Scientist: The target is the thiol:disulfide interchange protein DsbA from Pseudomonas aeruginosa: DDYTAGKEYVELSSPVPVSQPGKIEVVELFWYGCPHCYAFEPTIVPWSEKLPADVHFVRLPALFGGIWNVHGQMFLTLESMGVEHDVHNAVFEAIHKEHKKLATPEEMADFLAGKGVDKEKFLSTYNSFAIKGQMEKAKKLAMAYQVTGVPTMVVNGKYRFDIGSAGGPEETLKLADYLIEKERAAAKK

The starting design is a 93-residue minibinder: SNEEVFNRFFEEFIDEAVNKDLSPYSIKNNFLALLYFFDEESFDEEFRRFRRRLRRRLKEKGASKELIDLALRTADEFREQYKSWAFGGYYFQ

The predicted pose of the binder on its target:
């Protein structure tokens, strides 16, 4: 497939450093409350689970204010506790199938306790300075990626694209695969 | 409560919109965050109240006619998109 910079993806003018040097990084910027992010899950999750060892898949919460930040703080808290992967689908389903808002830390803690997440540890981590610092880092990364919506994909801190520019959910991951190989070929060793 | 959370975020958006030159993307993302709180069965009623409040509060805060018109057009266009994706079951296909 022929892809053109400026059409299916944008090449960022200032590359953003990756979190694990030596690996090709793929970032999904997302929001638990976004219907398009939820619809993308059946496509991106199996793809992400089959990535080769030289690719590092990372989710980053988009923090555009209001409930975006409340849910992003929940994500970062669950990641810090090492349990986000275990409850990832449950959180999406709570919002989109069960119609829970999950709009306060107390509501989140009550829901997550039903999924095996310690309520007191969740609340203390959620309110910690460490998570506030991670919120600021996530805001800076999204600004550096120049993200305006979700879901948005960023490969190796260099190429940004979304479902609209790529032409569909499956096309987005084909483009991701192309850019991964492009970066793999460019690496000298 | 959800109502208290919505009201806080709504007023934060109003203040931000008046004090900054928000892009159409930023306005849309803020609307998505606010409409998130509306239930399917009462959506049209909640949206009508939201739209009136949006116009009134922007005007009270001194927003330009151009900003008010942009915000209302964006809200009206996003209304149908949001209803389709949030309540139409489309995202399960």
């Amino acid at each position: 497939d022929d892809y053109t910079a400026g059409k299916e993806y944008v090449e960022l003018s200032s590359p953003v450093p990756v979190s694990q040097p030596g690996k090709i990084e793929v970032v999904e910027l997302f929001w638990y409350g976004c219907p398009h992010c939820y619809a993308f899950e059946p496509t991106i999750v199996p793809w992400s689970e089959k990535l080769p060892a030289d690719v590092h898949f990372v989710r980053l919460p988009a923090l555009f204010g209001g409930i975006w930040n409340v849910h992003g703080q929940m994500f970062l808290t669950l990641e810090s506790m090492g349990v986000e992967h275990d409850v990832h689908n449950a959180v999406f389903e709570a919002i989109h199938k069960e119609h829970k808002k999950l709009a306060t830390p107390e509501e989140m803690a009550d829901f997550l306790a039903g999924k095996g997440v310690d309520k007191e540890k969740f609340l203390s981590t959620y309110n910690s300075f460490a998570i506030k610092g991670q919120m600021e880092k996530a805001k800076k990364l999204a600004m550096a990626y120049q993200v305006t919506g979700v879901p948005t994909m960023v490969v190796n801190g260099k190429y940004r694209f979304d479902i609209g520019s790529a032409g569909g959910p499956e096309e987005t991951l084909k483009l991701a695969d192309y850019l991964i190989e492009k970066e793999r070929a460019a690496a000298k060793k | 409560s959800n109502e208290e959370v919505f009201n806080r975020f709504f007023e934060e958006f109003i203040d931000e919109a008046v004090n900054k030159d928000l892009s159409p993307y930023s306005i849309k993302n803020n609307f998505l965050a606010l409409l998130y709180f509306f239930d399917e069965e009462s959506f049209d009623e909640e949206f009508r109240r939201f739209r009136r409040r949006l116009r009134r509060r922007l005007k009270e805060k001194g927003a330009s006619k151009e900003l008010i018109d942009l915000a209302l057009r964006t809200a009206d266009e996003f209304r149908e998109q949001y209803k389709s994706w949030a309540f139409g079951g489309y995202y399960f296909q």

Where do they meet?

Colleague: Every structure and effect here is predicted, with no binding measurements involved. The binder's second helix lays Asn29, Leu32, Tyr36 and Phe37 across a largely hydrophobic surface that includes the target's Trp31, Phe64, Ile67 and Trp68. Around it, binder Phe9 meets target Gly66, Ile67 and Val70, binder Asp39 forms a salt bridge with target Lys101, and binder Trp85 rests against target His36.

Scientist: What is the impact on binding of tryptophan in place of Asn2 and isoleucine in place of Ala33 in the binder?

Colleague: Predicted strength is about the same, so the start remains our baseline. Tryptophan, in the first helix, lies against target Lys101 as asparagine does. Isoleucine makes fuller contact than alanine around target Gly65 and Trp68, but some packing is lost elsewhere, which may offset that.

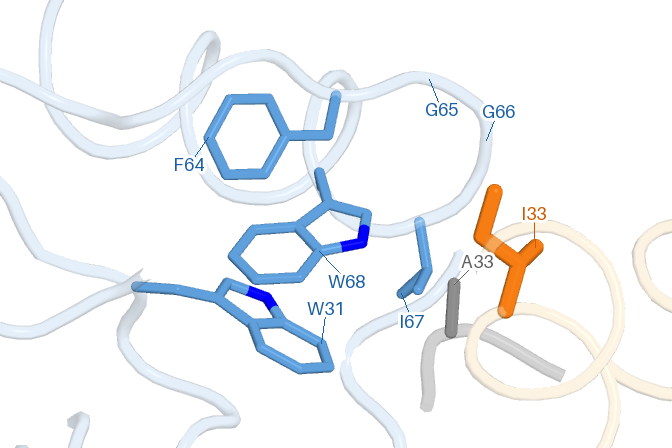
Isoleucine in place of Ala33 near target Gly65, Gly66 and Trp68, with the old side chain gray, the new one orange and target residues blue. Throughout, dashed lines are the polar contacts of just the one model drawn; the text counts only contacts that most of the models share.

Scientist: Does the binder lose or gain affinity with phenylalanine in place of Tyr36 and glutamate in place of Asp39?

Colleague: It gains slightly in the prediction and becomes the baseline. Phenylalanine keeps the ring's contacts with target Trp31, Ile67, His71, Ile95 and Lys101, giving up the hydroxyl's hydrogen bond to that lysine's backbone. Glutamate, in the following loop, preserves the salt bridge. Either a less polar ring or a longer acid could be helping.

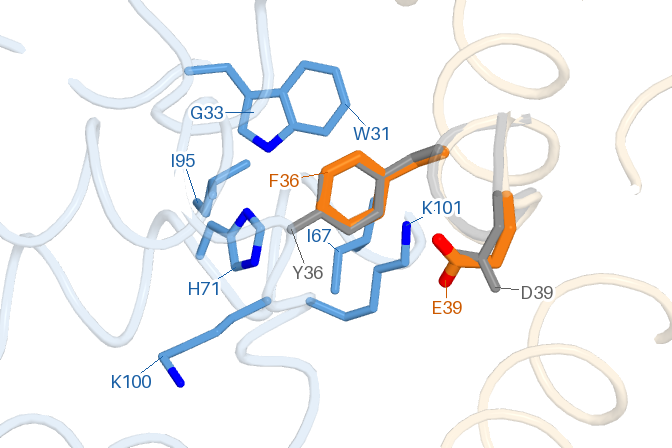
Phenylalanine in place of Tyr36 and glutamate in place of Asp39, with target Trp31, Ile67, His71, Ile95 and Lys101.

Scientist: Do lysine in place of Leu32 and asparagine in place of Ala33 reduce the binder's affinity?

Colleague: Yes, modelled affinity falls. Leucine touches both target Trp31 and Trp68, while lysine keeps only Trp68. Asparagine adds a hydrogen bond to the backbone of target Ile67, but that may not repay the cost of drawing polar groups out of water.

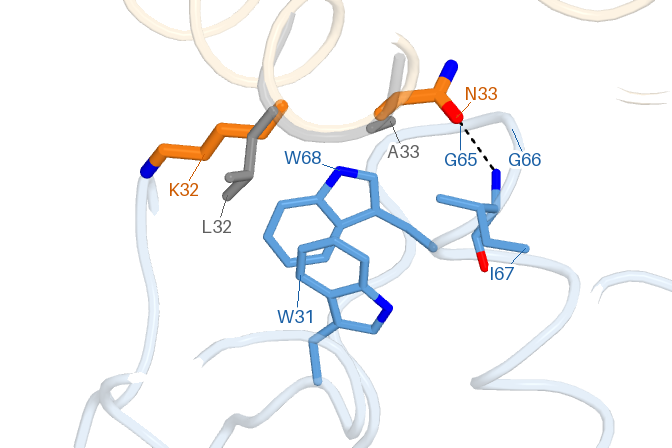
Lysine in place of Leu32 and asparagine in place of Ala33, beside target Trp31, Ile67 and Trp68.

Scientist: Identify the effect of leucine in place of Val18 and aspartate in place of Tyr90 in the binder.

Colleague: Computed binding is essentially unaffected, and the baseline stays. Neither residue at position 18 has a lasting contact with the target. The loop tyrosine only grazes target Ala39 and His96, so little seems lost when aspartate fails to engage them.

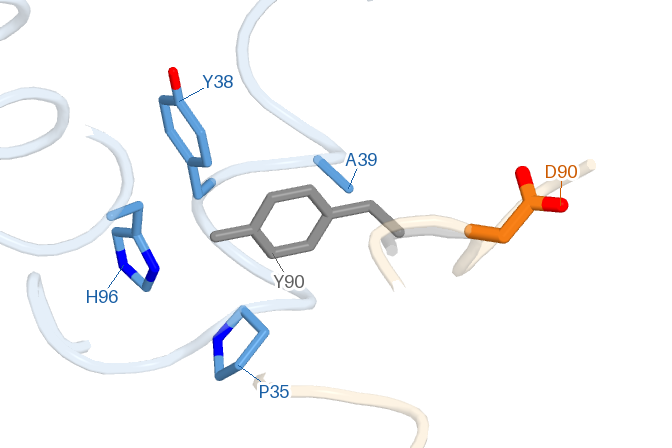
Aspartate in place of Tyr90, with target Pro35, Tyr38, Ala39 and His96.

Scientist: Tell me whether the binder loses or gains with phenylalanine in place of Asn2 and tryptophan in place of Phe92.

Colleague: Neither is predicted, so neither mutation is kept. Phenylalanine extends beyond target Lys101 to Ala103 and Glu107. Tryptophan brings a previously unengaged loop position onto target His36, Ala39, Ile163 and Pro169. The contacts don't explain why this brings no benefit.

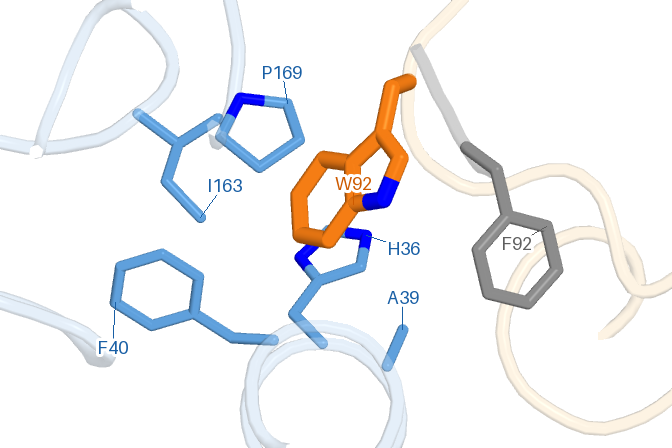
Tryptophan in place of Phe92 near target His36, Ala39, Ile163 and Pro169, with the old binder overlaid on the new pose.

Scientist: Is affinity reduced by glutamine in place of Phe36 and asparagine in place of Tyr90 in the binder?

Colleague: Yes, predicted affinity drops sharply, and the binder can no longer be placed reliably on the target. With no new contacts to inspect, I can only suspect position 36: its ring sits among hydrophobic groups that suit an amide poorly, whereas binder Tyr90 is peripheral.

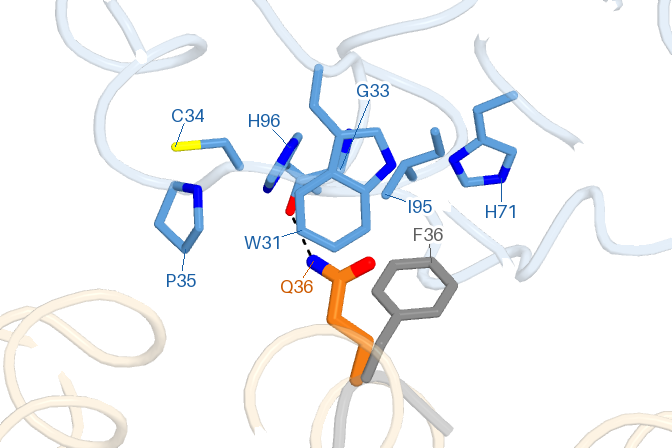
Glutamine in place of Phe36, with target Trp31, His71 and Ile95.

Scientist: What happens to binding when glutamine in place of Phe36 comes with tyrosine in place of Phe38 in the binder?

Colleague: Expected strength decreases greatly, again without a trustworthy bound arrangement. In the baseline, binder Phe38 merely brushes target Lys101. The mutation these two designs share strengthens the case that the ring at 36 is an anchor.

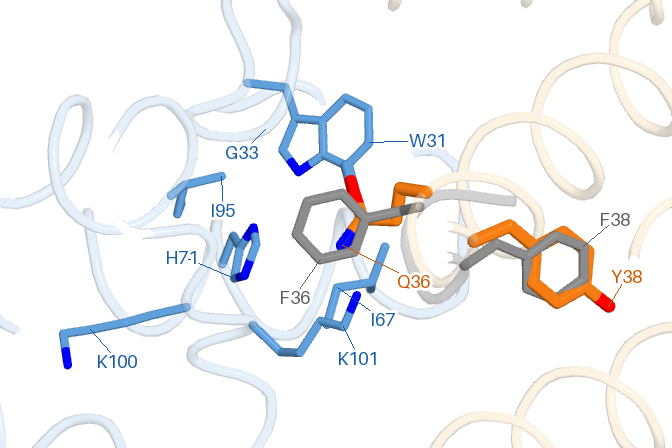
Glutamine in place of Phe36 and tyrosine in place of Phe38, with target Trp31, Ile67, Ile95 and Lys101.

Scientist: Does a binder with phenylalanine in place of Val5 and valine in place of Asn29 lose or gain affinity?

Colleague: It loses heavily in the model. Phenylalanine settles against target Ala103 and Thr104, which the original valine hardly reaches. Valine at 29 still meets target Phe64 and Trp68, but its side chain cannot make asparagine's hydrogen bond to the backbone of target Thr148. That loss may matter, though the salt bridge to target Lys101 also disappears.

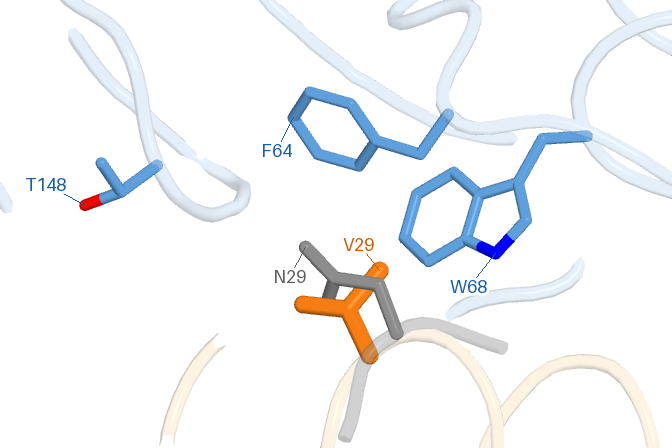
Valine in place of Asn29, beside target Phe64, Trp68 and Thr148.

Scientist: Do phenylalanine in place of Leu32 and valine in place of Phe37 lower the binder's affinity?

Colleague: Yes, by a large predicted margin. The ring at 32 keeps target Trp31 but loses Trp68. Valine gives up the packing on target Ile67 and Ala103, probably for lack of reach, and the salt bridge goes too. Both replacements are hydrophobic, so shape appears to count, although either could be responsible.

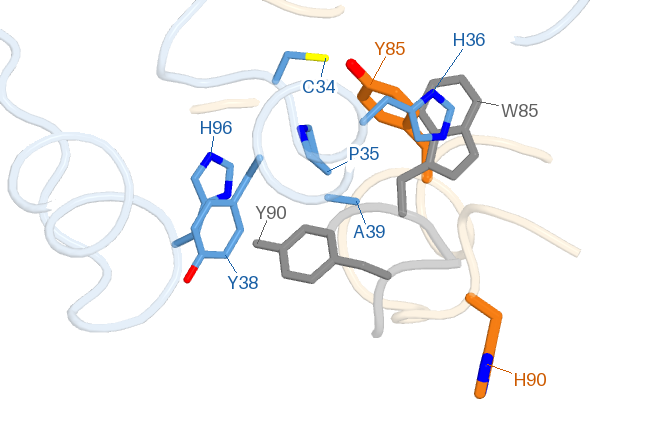
Tyrosine in place of Trp85 and histidine in place of Tyr90, with target Pro35, His36, Ala39 and His96.

Scientist: Take one design that belongs just before that last one, on the same baseline. What is the impact of tyrosine in place of Trp85 and histidine in place of Tyr90 in the binder?

Colleague: Computed strength hardly changes. Tyrosine, in the fourth helix, keeps the packing on target Pro35 and His36 without tryptophan's hydrogen bond, and histidine makes no lasting contact. New hydrogen bonds from binder Tyr25 may compensate. Neither this pair nor the pair at 32 and 37 is carried forward.

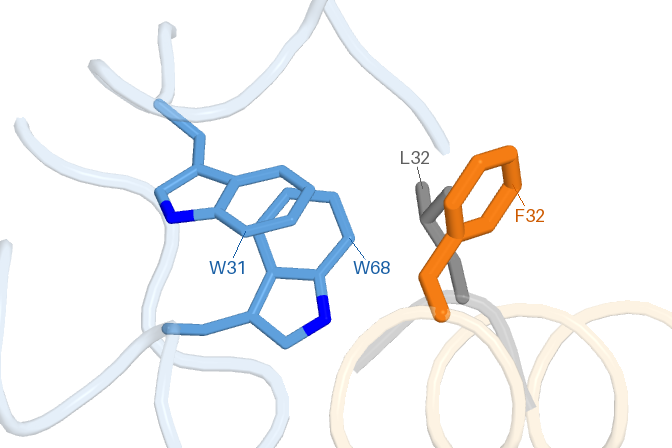
Phenylalanine in place of Leu32, with target Trp31 and Trp68.

Scientist: Is affinity lost or gained with alanine in place of Tyr25 and glycine in place of Ala33 in the binder?

Colleague: A gain is predicted, and this design becomes the baseline. Alanine still touches target Thr148, and glycine, like the alanine it replaces, only skims the surface. Elsewhere, binder Phe37 picks up target Lys101 and binder Phe92 picks up target Ala39. Smaller side chains may let the helix settle more comfortably, but neither mutation can be credited alone.

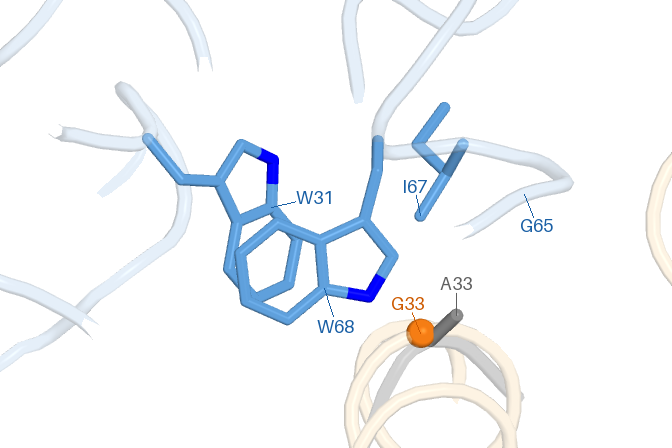
Glycine in place of Ala33, near target Trp31, Gly65, Ile67 and Trp68.

Scientist: Do tyrosine in place of Ser26 and serine in place of Tyr90 reduce the binder's affinity?

Colleague: No, modelled affinity stays about level, and the baseline stands. The new tyrosine reaches target Phe64 from a previously unengaged position. Serine gives up the contacts that binder Tyr90 makes in this baseline with target Pro35, Tyr38 and His96, so a gain and a loss may cancel.

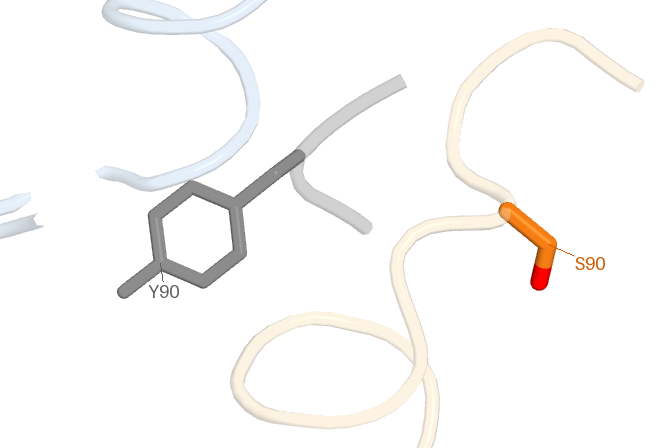
Serine in place of Tyr90, with the old binder overlaid on the new pose and no target residue near enough to draw.

Scientist: Identify the impact of tryptophan in place of Asn29 and glutamine in place of Trp85 in the binder.

Colleague: Predicted binding is much the same, so neither is kept. Tryptophan retains the hydrogen bond to the backbone of target Thr148 and adds packing there and on Gly149. Glutamine keeps target Pro35 but loses Cys34 and His36. These may balance, and position 29 apparently has room for a large hydrogen-bond donor.

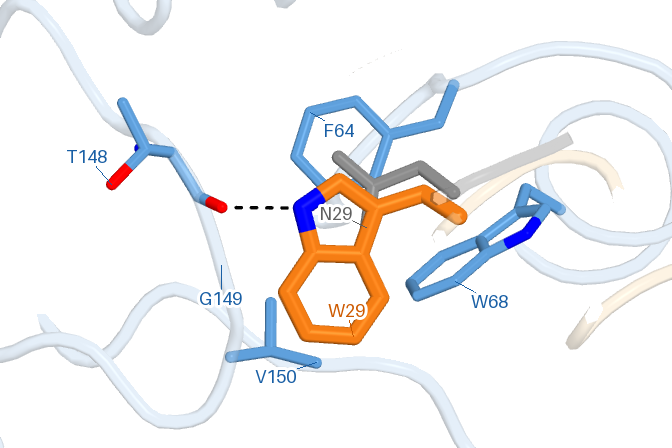
Tryptophan in place of Asn29, with target Phe64, Trp68, Thr148 and Gly149.

Scientist: Does the binder lose or gain with glutamine in place of Phe38 and asparagine in place of Trp85?

Colleague: It loses computed affinity. Position 38 stays at the fringe of target Lys101, but asparagine holds none of tryptophan's contacts with target Cys34, Pro35 and His36. Tyrosine and glutamine at 85 both keep that proline, so leaving the patch entirely may be the cost. The salt bridge is lost as well.

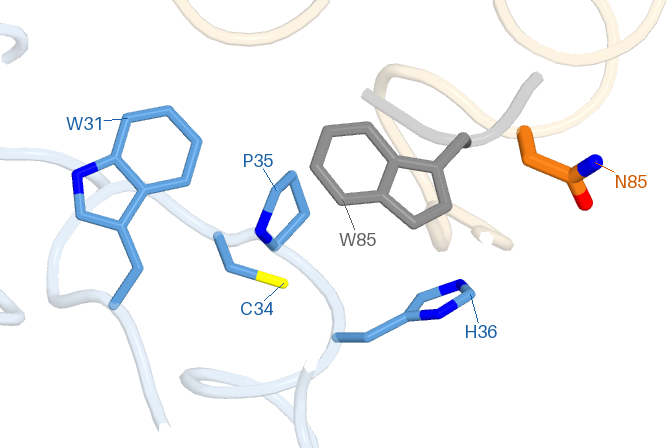
Asparagine in place of Trp85, with target Trp31, Cys34, Pro35 and His36.

Scientist: Do aspartate in place of Phe38 and phenylalanine in place of Tyr90 weaken the binder's hold?

Colleague: Yes, slightly, according to the prediction. Aspartate only brushes target Lys101 and forms no salt bridge despite its charge. Phenylalanine loses tyrosine's packing on target Pro35, Tyr38 and His96, and binder Phe37 slips off target Lys101. Either loss could contribute.

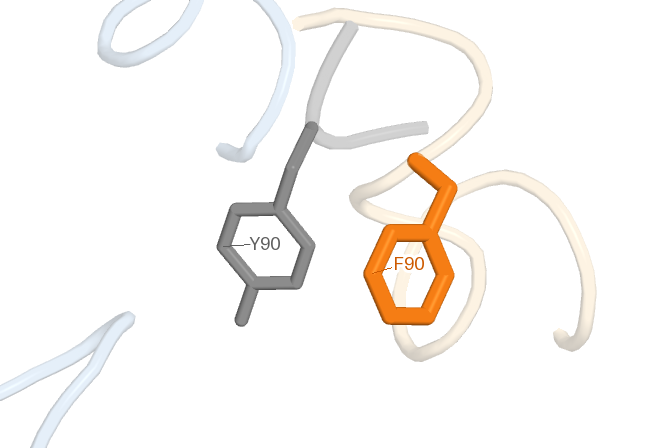
Phenylalanine in place of Tyr90, with the old binder overlaid on the new pose and no target residue within drawing range.

Scientist: How does binding respond to leucine in place of Asn29 and arginine in place of Phe36 in the binder?

Colleague: Predicted strength falls steeply. Leucine, like valine, loses the hydrogen bond to target Thr148. Arginine finds hydrogen bonds to target His96 and the Gly33 backbone, but of the ring's packing partners it keeps only target Trp31. Polar bonds seem a poor exchange for that hydrophobic fit, though both mutations may do harm.

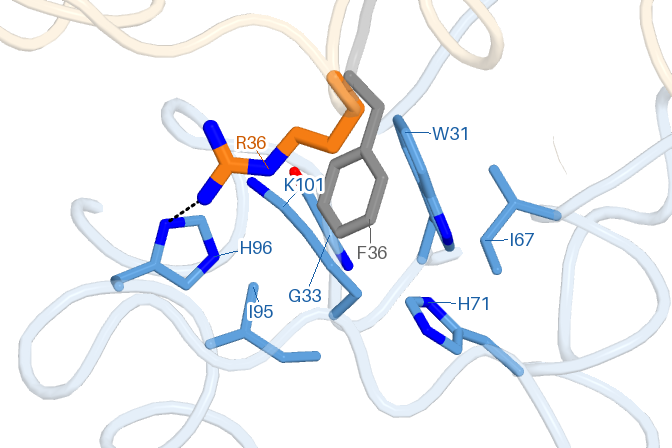
Arginine in place of Phe36, among target Trp31, Gly33, Ile67, Ile95 and His96.

Scientist: Tell me whether the binder loses or gains affinity with tyrosine in place of Ser26 and alanine in place of Phe78.

Colleague: It gains in the model and becomes the baseline. Tyrosine again reaches target Phe64, while binder Asn30 hydrogen-bonds to that residue's backbone. Binder Trp85 adds target Trp31, and binder Leu32 leaves target Trp68. Position 78, in the fourth helix, has no stable target contact either way. Alanine might act indirectly, or the new tyrosine might pay off when binder Tyr90 is retained.

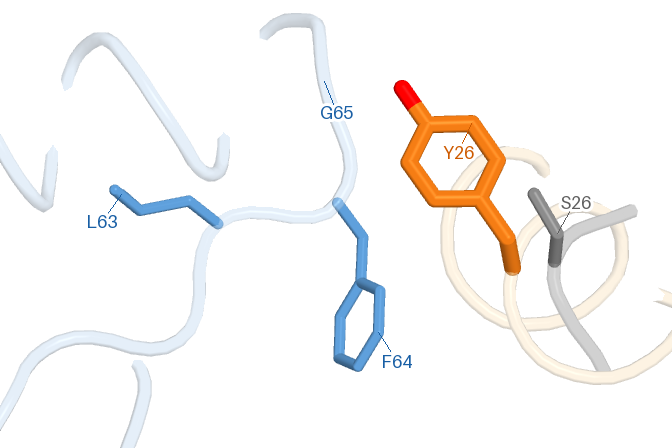
Tyrosine in place of Ser26, beside target Leu63, Phe64 and Gly65.

Scientist: Which design is best overall?

Colleague: That one, with this sequence: SNEEVFNRFFEEFIDEAVNKDLSPAYIKNNFLGLLFFFEEESFDEEFRRFRRRLRRRLKEKGASKELIDLALRTADEAREQYKSWAFGGYYFQ

It carries Ala25, Tyr26, Gly33, Phe36, Glu39 and Ala78. Its predicted binding is far better than the start's, and its interface is modelled with confidence.

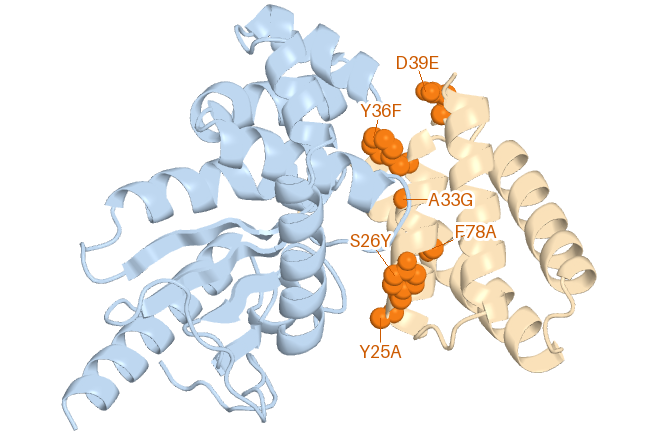
The final complex, with the target pale blue, the binder pale orange and side chains that differ from the start as orange spheres.

Scientist: So what does this target want from a binder?

Colleague: The predictions favor an aromatic ring at binder position 36, against target Trp31, Ile67, His71 and Ile95, and a side chain at 29 that can donate a hydrogen bond to the backbone of target Thr148. They favor phenylalanine at 37, small residues at 25 and 33, tyrosine at 26 beside target Phe64, and enough reach at 85 to meet target Pro35. Binder Phe9 and Phe92 supply further hydrophobic contact.

They disfavor designs with glutamine or arginine at 36, valine or leucine at 29, lysine or phenylalanine at 32, valine at 37 or asparagine at 85, and extra bulk at 2 and 92 earns nothing evident. Because the mutations come in pairs, each preference is an inference, best supported at positions 36 and 29.